Antibody variants against a lettuce glycosyltransferase family 92 protein

Target, from Lactuca (possibly a single domain): MWHVRLLNTPFNPKVVYDGHPTLFTIKLYHGGEFTKYPDVRYIDGTVNYVDMVDIDEFSVHELDAIMKGFRYGFPPVIYYHFLVPGGDFHFGLRPLGNDQDVANFSQYASEHKVMKVYTECNVRVSGLSILSM

Starting antibody Fv, numbered sequentially along each chain: VH: DVQLQESGPSLVKPSQTLSLTCSVTGDSHRARSISWIRKFPGNRLEYMGYVRKNGEATYNPSLKSRISITRDTSKNQYYLDLNSVTTEDTATYYCANGTLVYWGQGTLVTVSA VL: DIVLTQSPATLSVTPGNSVSLSCRASQSLFFFLHWYQQKSHESPRLLIKAISTRASGIPSRFSGSGSGTDFTLSINSVETEDFGMYFCQQQLNNHVTFGGGTKLEIK

Structure prediction before any mutation:
């Protein structure tokens, strides 16, 4: 059963999850956005840690529940990506939106114990931010 | 919503095998691993073990020599077998999901001659 | 085995008063301490997860606190529906144990 870590709480997932093959932590980047190609970065966001996430119970529905706890609603729609451990945003950023994506994510979570997840709200029109007016 | 429901015999004789079924209905993705827990007379709770969605099981060491937890994913059913029961195994048996958030209603099993 | 010792075994309270229930662990638990309520003829209900996080739908009069080996469930202004059994539960090293329970009853 997952929970959001209080700020400045000491927590070493590799030590704490020893003997817990299905538990992992999400390092959650939220409230920000990705910059445009070619130098993709995640900017203007906040970071929180979500501990005791269980691979066997995890789904996009659980991500939505976590985001609801941060007062993000639906609408707007929230898009999720994860970073392959050791990857960069150019090569290693993957979508996290359906059961196949969760299966791919879970393969990394069992070994790495901390997974980076990035959130993005709604489609942004490039540079103009116009919904036509 | 997900529903869990235990079924099986309410009376088992000493030395026999206690066999129970947990049936999962509704939002079954919320219960992809299943735990078994029992409550003895006197309100003591004991965690018995669980089976992961991949079929691997983990057991309470005190029961490991006589317990088996298995599943049939095509039926959304999960099974508890407890061998060589004694009157000390009389308890209310619960199934729950792996995170112990969703619980069945429980079933009382009495072990007596 | 990690032993969880709950005290008192029985706690009598007049509705409207506040109470605290204790759970002590034989070793440090990190965040692996949870609280359940069980009323007569009902299944256990998750109240508090990870020491202090209320589960979905749990009234704000329930709160959890503690660290290391000493944990507390607090109920402010007890209501008549709150009477029943309360259990702490730990899962360190994926080895789940429960406390012996505290019975909350009407005074």
């Amino acid at each position: 059963m997952w929970h959001v870590r209080l700020l400045n709480t000491p927590f070493n997932p590799k030590v704490v999850y020893d003997g817990h093959p299905t538990l992992f932590t999400i390092k959650l980047y939220h409230g920000g956005e990705f910059t445009k190609y070619p130098d993709v970065r995640y900017i203007d966001g906040t970071v929180n840690y979500v501990d005791m996430v269980d691979i066997d119970e995890f789904s996009v529905h659980e991500l939505d529940a976590i985001m609801k706890g941060f007062r993000y609603g639906f609408p707007p729609v929230i898009y999720y990506h994860f970073l392959v451990p050791g990857g960069d945003f150019h090569f290693g950023l993957r979508p996290l939106g359906n059961d196949q994506d969760v299966a791919n994510f879970s393969q990394y979570a069992s070994e790495h114990k901390v997974m980076k997840v990035y959130t993005e709200c709604n489609v942004r029109v490039s540079g103009l931010s116009i919904l036509s007016m | 919503d997900v529903q869990l429901q235990e079924s099986g015999p309410s009376l088992v004789k000493p030395s026999q095998t206690l066999s129970l079924t947990c049936s999962v209905t509704g939002d079954s993705h919320r219960a992809r691993s299943i735990s078994w827990i029992r409550k003895f007379p006197g309100n003591r709770l004991e965690y018995m073990g669980y089976v992961r969605k991949n079929g691997e099981a983990t057991y309470n060491p005190s029961l490991k020599s006589r317990i088996s937890i298995t599943r049939d994913t095509s039926k959304n059913q999960y099974y508890l077998d407890l061998n060589s029961v004694t009157t000390e195994d009389t308890a209310t048996y619960y199934c729950a999901n792996g995170t112990l958030v969703y619980w069945g209603q429980g079933t009382l099993v009495t072990v007596s001659a | 085995d990690i032993v969880l010792t709950q005290s008192p075994a029985t706690l009598s309270v007049t509705p409207g008063n506040s109470v605290s229930l204790s759970c002590r662990a034989s070793q440090s638990l990190f965040f692996f301490l949870h609280w359940y309520q069980q009323k007569s003829h009902e299944s256990p209900r998750l109240l508090i997860k990870a020491i202090s996080t209320r589960a979905s739908g749990i009234p704000s009069r329930f709160s959890g606190s503690g660290s290391g080996t000493d944990f507390t469930l607090s109920i402010n202004s007890v209501e008549t529906e709150d009477f029943g059994m309360y259990f702490c539960q730990q899962q360190l090293n994926n080895h789940v144990t429960f406390g012996g329970g505290t019975k909350l009853e009407i005074k």

Every structure and outcome here is a computed prediction, not a laboratory measurement.

1. Might light F32Y be expected to bind more poorly than the starting design? Prediction: Yes, far more poorly. Light F32, in CDR-L1, rests against target V16, H20, L23 and M52, a largely hydrophobic group. Tyrosine adds only a hydroxyl, yet the variant has no reliable pose. The site probably has no room or partner for that polar tip. The starting design remains the current lead.

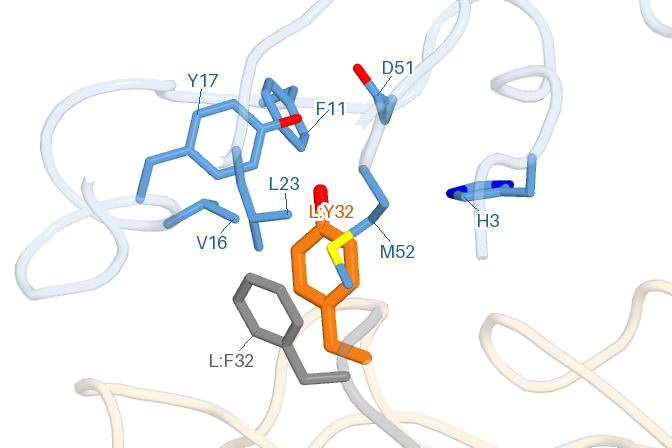
Light F32Y near target V16, L23 and M52, with the old side chain in gray, the new one in orange and target residues in blue. The close-ups each come from a single predicted structure, whose polar contacts are dashed; the discussion ignores those that don't recur across predictions.

2. In predicted binding, is heavy R52N an improvement or a regression over the current lead? Prediction: A large regression. Heavy R52, in CDR-H2, lies against target T22 and forms a salt bridge with target D56. The variant cannot be placed with confidence. Asparagine is shorter and uncharged, so losing the charge pair is a likely cause. The arginine stays.

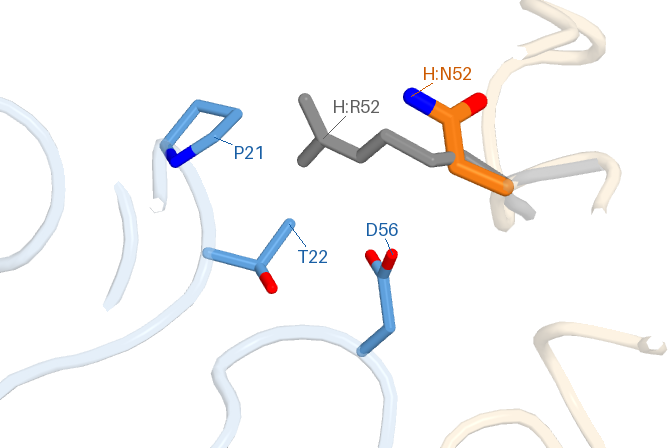
Heavy R52N, laid onto the earlier design's pose, with target P21, T22 and D56.

3. How does modelled binding shift, if at all, with heavy S33Y, light F30D and light L92Y? Prediction: It shifts sharply downward. In the current lead, heavy S33 has a backbone hydrogen bond to target E57, light F30 touches target V16, and light L92 grazes target H20. No dependable pose emerges for the variant. Added bulk or a charge beside the hydrophobic valine could be responsible, but the three replacements cannot be separated. None is kept.

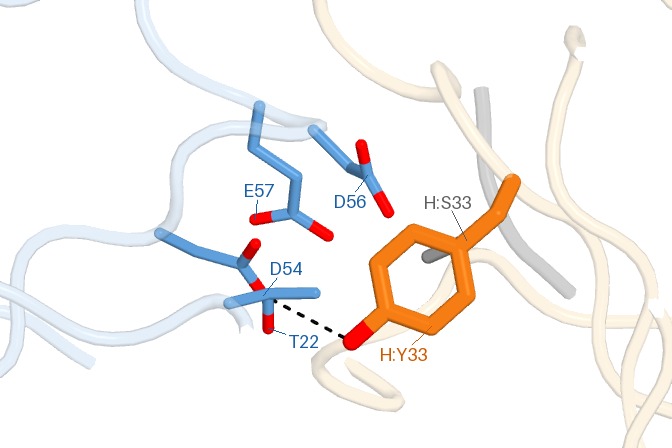
Heavy S33Y with target T22, D54, D56 and E57.

4. Where does light T53F stand relative to the current lead in predicted binding? Prediction: Ahead of it. Light T53, in CDR-L2, only brushes target H3, whereas phenylalanine packs against both H3 and L6. The larger ring plausibly covers surface that threonine cannot reach. Elsewhere, heavy R32 gains a hydrogen bond to the target F58 backbone, heavy N97 gains one to target E57, and heavy S33 takes over from heavy K53 against target D56. Light F31 loses target T9. This variant becomes the current lead.

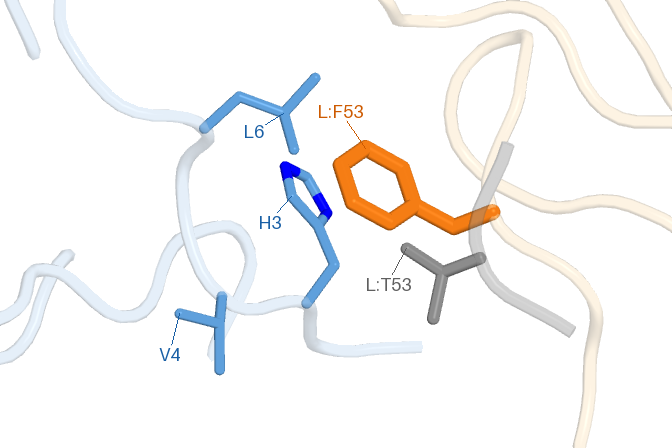
Light T53F with target H3, V4 and L6.

5. Should I expect light F32W to boost binding? Prediction: No, expect a steep decline. Tryptophan keeps an aromatic side chain at the position facing target V16, H20, L23 and M52, but the variant has no trustworthy pose. Together with the tyrosine result, this suggests a snug site that accepts neither extra size nor an added polar group. Light F32 stays.

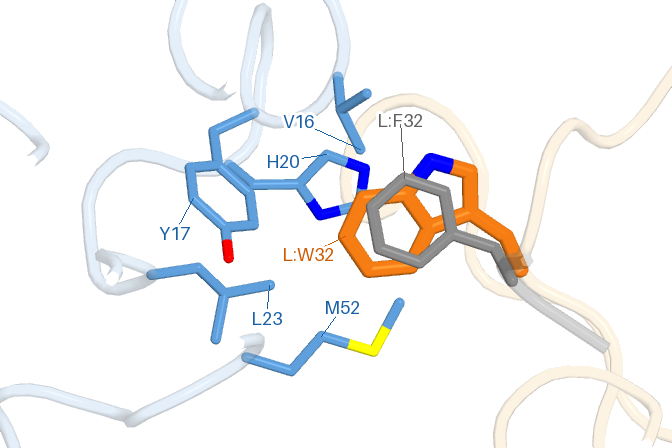
Light F32W with target V16, Y17, H20, L23 and M52.

6. Might light F31L, L92W and N93F together be expected to bind more poorly? Prediction: Yes, much poorer binding is expected. Light F31 touches target H3, F11, V16 and M52, while leucine keeps only F11. Light W92 skims target H20 just as leucine does. Light F93 trades a backbone hydrogen bond with H20 for packing against target D18 and G19. Light H34, A50 and F53 also lose target M52, H3 and L6, respectively. The thinner packing may explain the fall, though no single replacement can be blamed. All are discarded.

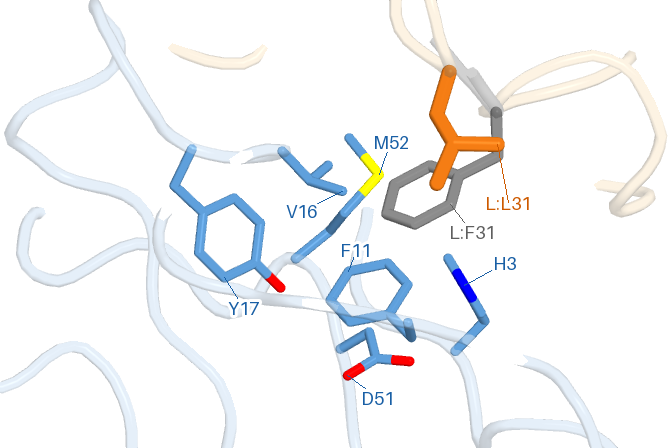
Light F31L with target H3, F11, V16 and M52.

7. Is light K49R predicted to be an improvement or a regression? Prediction: A severe regression. Light K49, a framework residue, lies along target M1 and hydrogen bonds to the backbone of target W2. Arginine preserves the positive charge, but the pose becomes uncertain. Its broader, longer end presumably fits poorly against the start of the target chain. The lysine is retained.

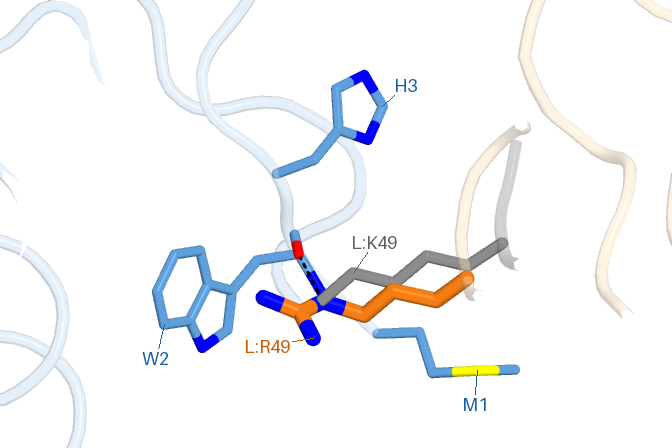
Light K49R with target M1, W2 and H3.

8. Which way, if any, does computed binding move with light F30M, F53L and L92I? Prediction: It moves downward. Light M30 gives up phenylalanine's contact with target V16 and only grazes V15. Light L53 keeps target H3 but loses L6, and light I92 remains peripheral, near target G19 and H20. Light A50 gains target M52 and light N93 gains a backbone hydrogen bond with G19, while heavy R32 loses its bond to target F58, light F31 loses H3 and light H34 loses M52. Removing two rings may cost useful packing, but their shares are unknown. The current lead is unchanged.

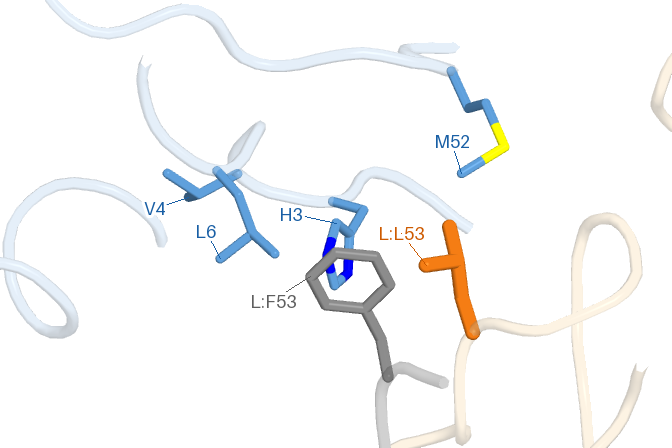
Light F53L with target H3, V4, L6 and M52.

9. Where is light A50P predicted to stand against the current lead? Prediction: Behind it. Light A50, in CDR-L2, touches target H3, whereas proline touches target M52. The hydrogen bonds rearrange as well: heavy R32 and S33 gain bonds to target E57 and light K49 gains one to H3, while those from heavy R32 to target F58 and heavy N97 to E57 disappear. Heavy S33 also leaves target D56. These exchanges do not clearly explain the decline, although proline may constrain the loop unfavorably. Alanine stays.

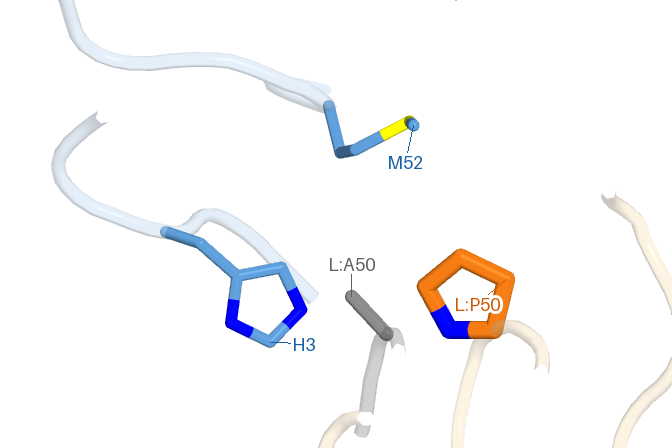
Light A50P with target H3 and M52.

10. Should I expect a boost from heavy R30K with light F53N and Q91M? Prediction: No, expect a large drop. In the current lead, heavy R30 has only slight contact with target E57 and E62, light F53 covers target H3 and L6, and light Q91 makes a backbone hydrogen bond with target H20. The variant finds no convincing pose. Swapping the ring at light 53 for a small polar group is one plausible cause, but either other replacement could contribute. None carries forward.

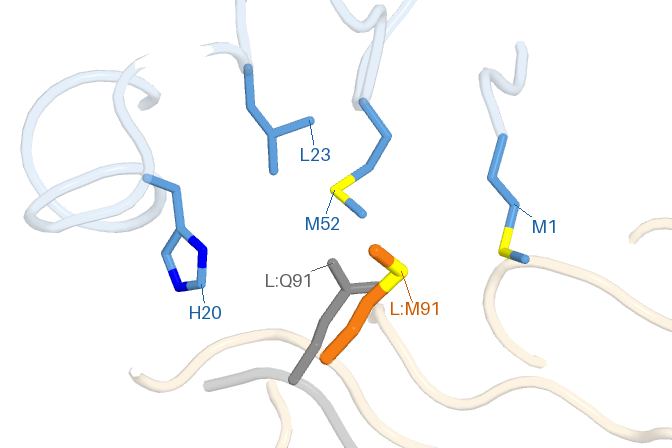
Light Q91M with target M1, H20, L23 and M52.

11. Might light F31G be expected to weaken binding? Prediction: Yes, greatly. Glycine removes the side chain that meets target H3, F11, V16 and M52, and the modelled complex is no longer well defined. It leaves nothing to pack with and may also loosen CDR-L1 right beside light F32. The replacement is dropped.

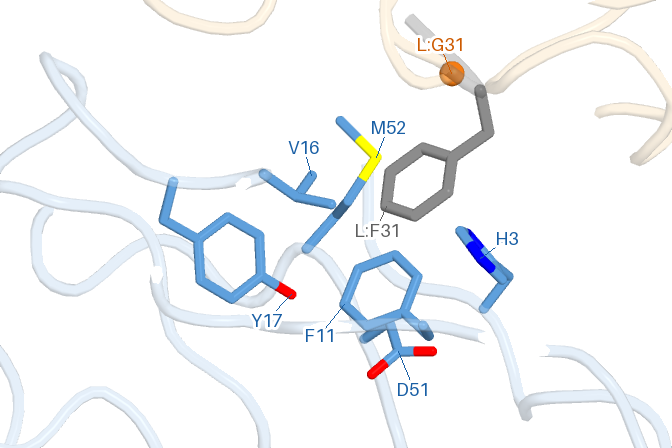
Light F31G with target H3, F11, V16 and M52.

12. In predicted binding, do heavy T99V, light L33F and light L92K make an improvement or a regression? Prediction: An improvement. Heavy V99, in CDR-H3, still packs against target D54 and E57, but loses threonine's contact with target M1 and its hydrogen bonds to E57. Light 33 has no persistent target contact before or after, and light 92 still only grazes target H20. Light N94 gains a hydrogen bond to H20, while light F31 loses target H3, V16 and M52. The contacts do not account well for the gain, and no replacement can be credited alone. All three enter the current lead.

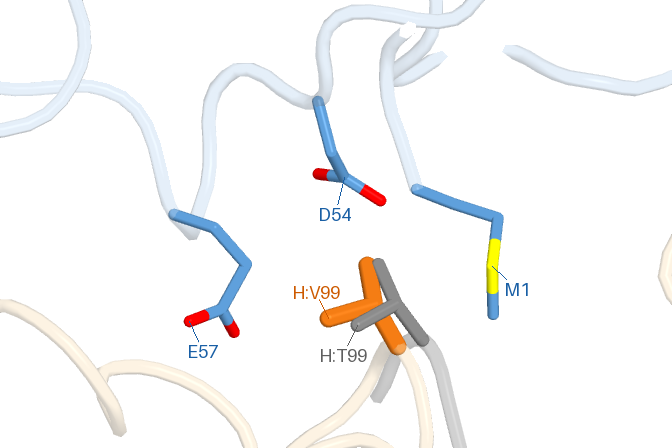
Heavy T99V with target M1, D54 and E57.

13. How does predicted binding shift, if at all, with light F31P? Prediction: It shifts upward. In the current lead, light F31 touches only target F11. Proline reaches both F11 and V16, and heavy A31 gains a backbone hydrogen bond to target E57. Unlike glycine or leucine, both tried on an earlier lead, proline restricts the backbone, so it may hold CDR-L1 in a useful shape while supplying a compact nonpolar surface. This variant becomes the current lead.

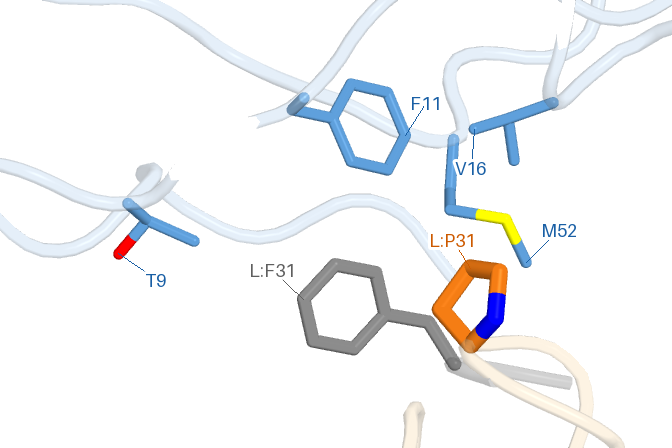
Light F31P with target T9, F11, V16 and M52.

14. Where does the variant with heavy H29N, heavy V99M and light F32Q stand in modelled binding? Prediction: Far behind the current lead. Light Q32 retains only target M52, losing V16, H20 and L23. Heavy N29 leaves target S59 and barely reaches D56 and E57. Heavy M99 keeps target D54 but exchanges E57 for M1 and L23. The pose shifts, and heavy A31 loses its bond to E57. A polar residue at light 32 is a natural suspect given the earlier trials there, though it is not isolated here. The current lead stands.

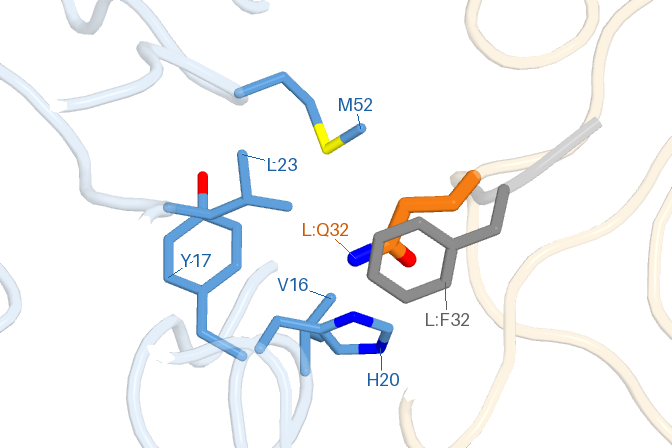
Light F32Q with target V16, Y17, H20, L23 and M52.

15. Should I expect heavy H29V, A31S and S33G to boost binding? Prediction: No, expect little change. Heavy V29 loses target S59, heavy S31 loses the backbone bond to target E57, and heavy G33 only skims D56 and E57 where serine packs against D56. Heavy R30 gives up its salt bridge with target E62, and heavy R32 leaves D56 and F58. In exchange, heavy R32 forms a salt bridge with E57, and heavy K53 packs against D56 with a backbone hydrogen bond. The gains appear to offset the losses, and the current lead is kept.

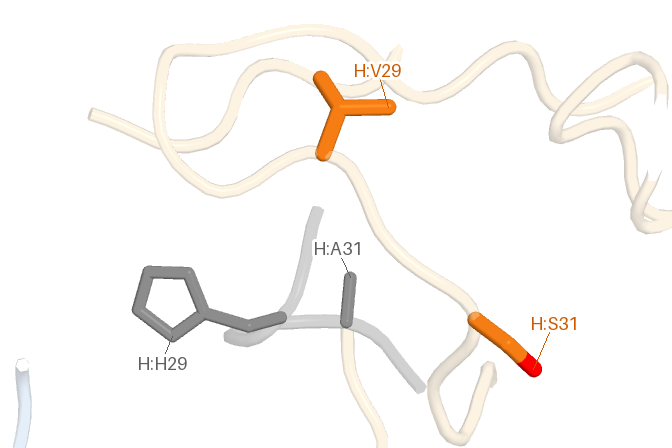
Heavy H29V and A31S, with the old binder laid onto the new pose and no target residue close enough to be drawn.

The best design comes from trial 13 and carries heavy T99V with light F31P, L33F, T53F and L92K. It has a confidently modelled interface and is predicted to bind far better than the starting design.

Final sequence: VH: DVQLQESGPSLVKPSQTLSLTCSVTGDSHRARSISWIRKFPGNRLEYMGYVRKNGEATYNPSLKSRISITRDTSKNQYYLDLNSVTTEDTATYYCANGVLVYWGQGTLVTVSA VL: DIVLTQSPATLSVTPGNSVSLSCRASQSLFPFFHWYQQKSHESPRLLIKAISFRASGIPSRFSGSGSGTDFTLSINSVETEDFGMYFCQQQKNNHVTFGGGTKLEIK

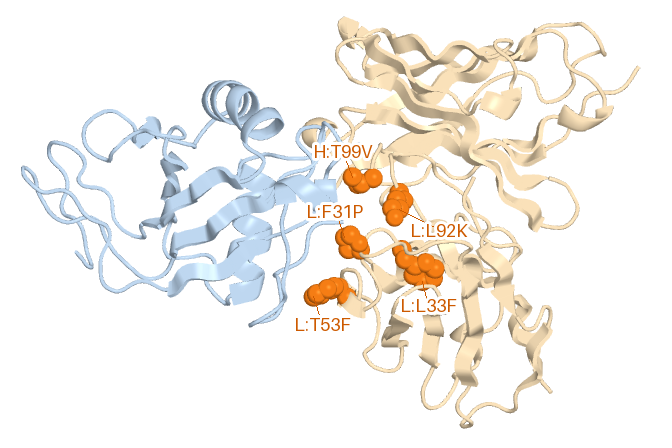
The final complex, with the target in pale blue, the binder in pale orange and side chains that differ from the start as orange spheres.

For this target, the predictions favor a closely fitted, mostly nonpolar light-chain surface. It calls for phenylalanine at light 32 against target V16, H20, L23 and M52, proline at light 31 against target F11 and V16, and phenylalanine at light 53 across target H3 and L6. Near the start of the target chain, lysine is preferred at light 49 and alanine at light 50.

The heavy chain meets the target's acidic residues, where the predictions favor keeping arginine at heavy 52 for target D56. Heavy R30, A31, R32 and N97 add polar contacts with target E57, F58 and E62, although those from CDR-H1 seem able to rearrange at little cost. Heavy V99, light F33 and light K92 are supported only as a set.

The replacements to avoid, on these predictions, are larger or more polar side chains at light 32, glycine at light 31, arginine at light 49, proline at light 50 and asparagine at heavy 52.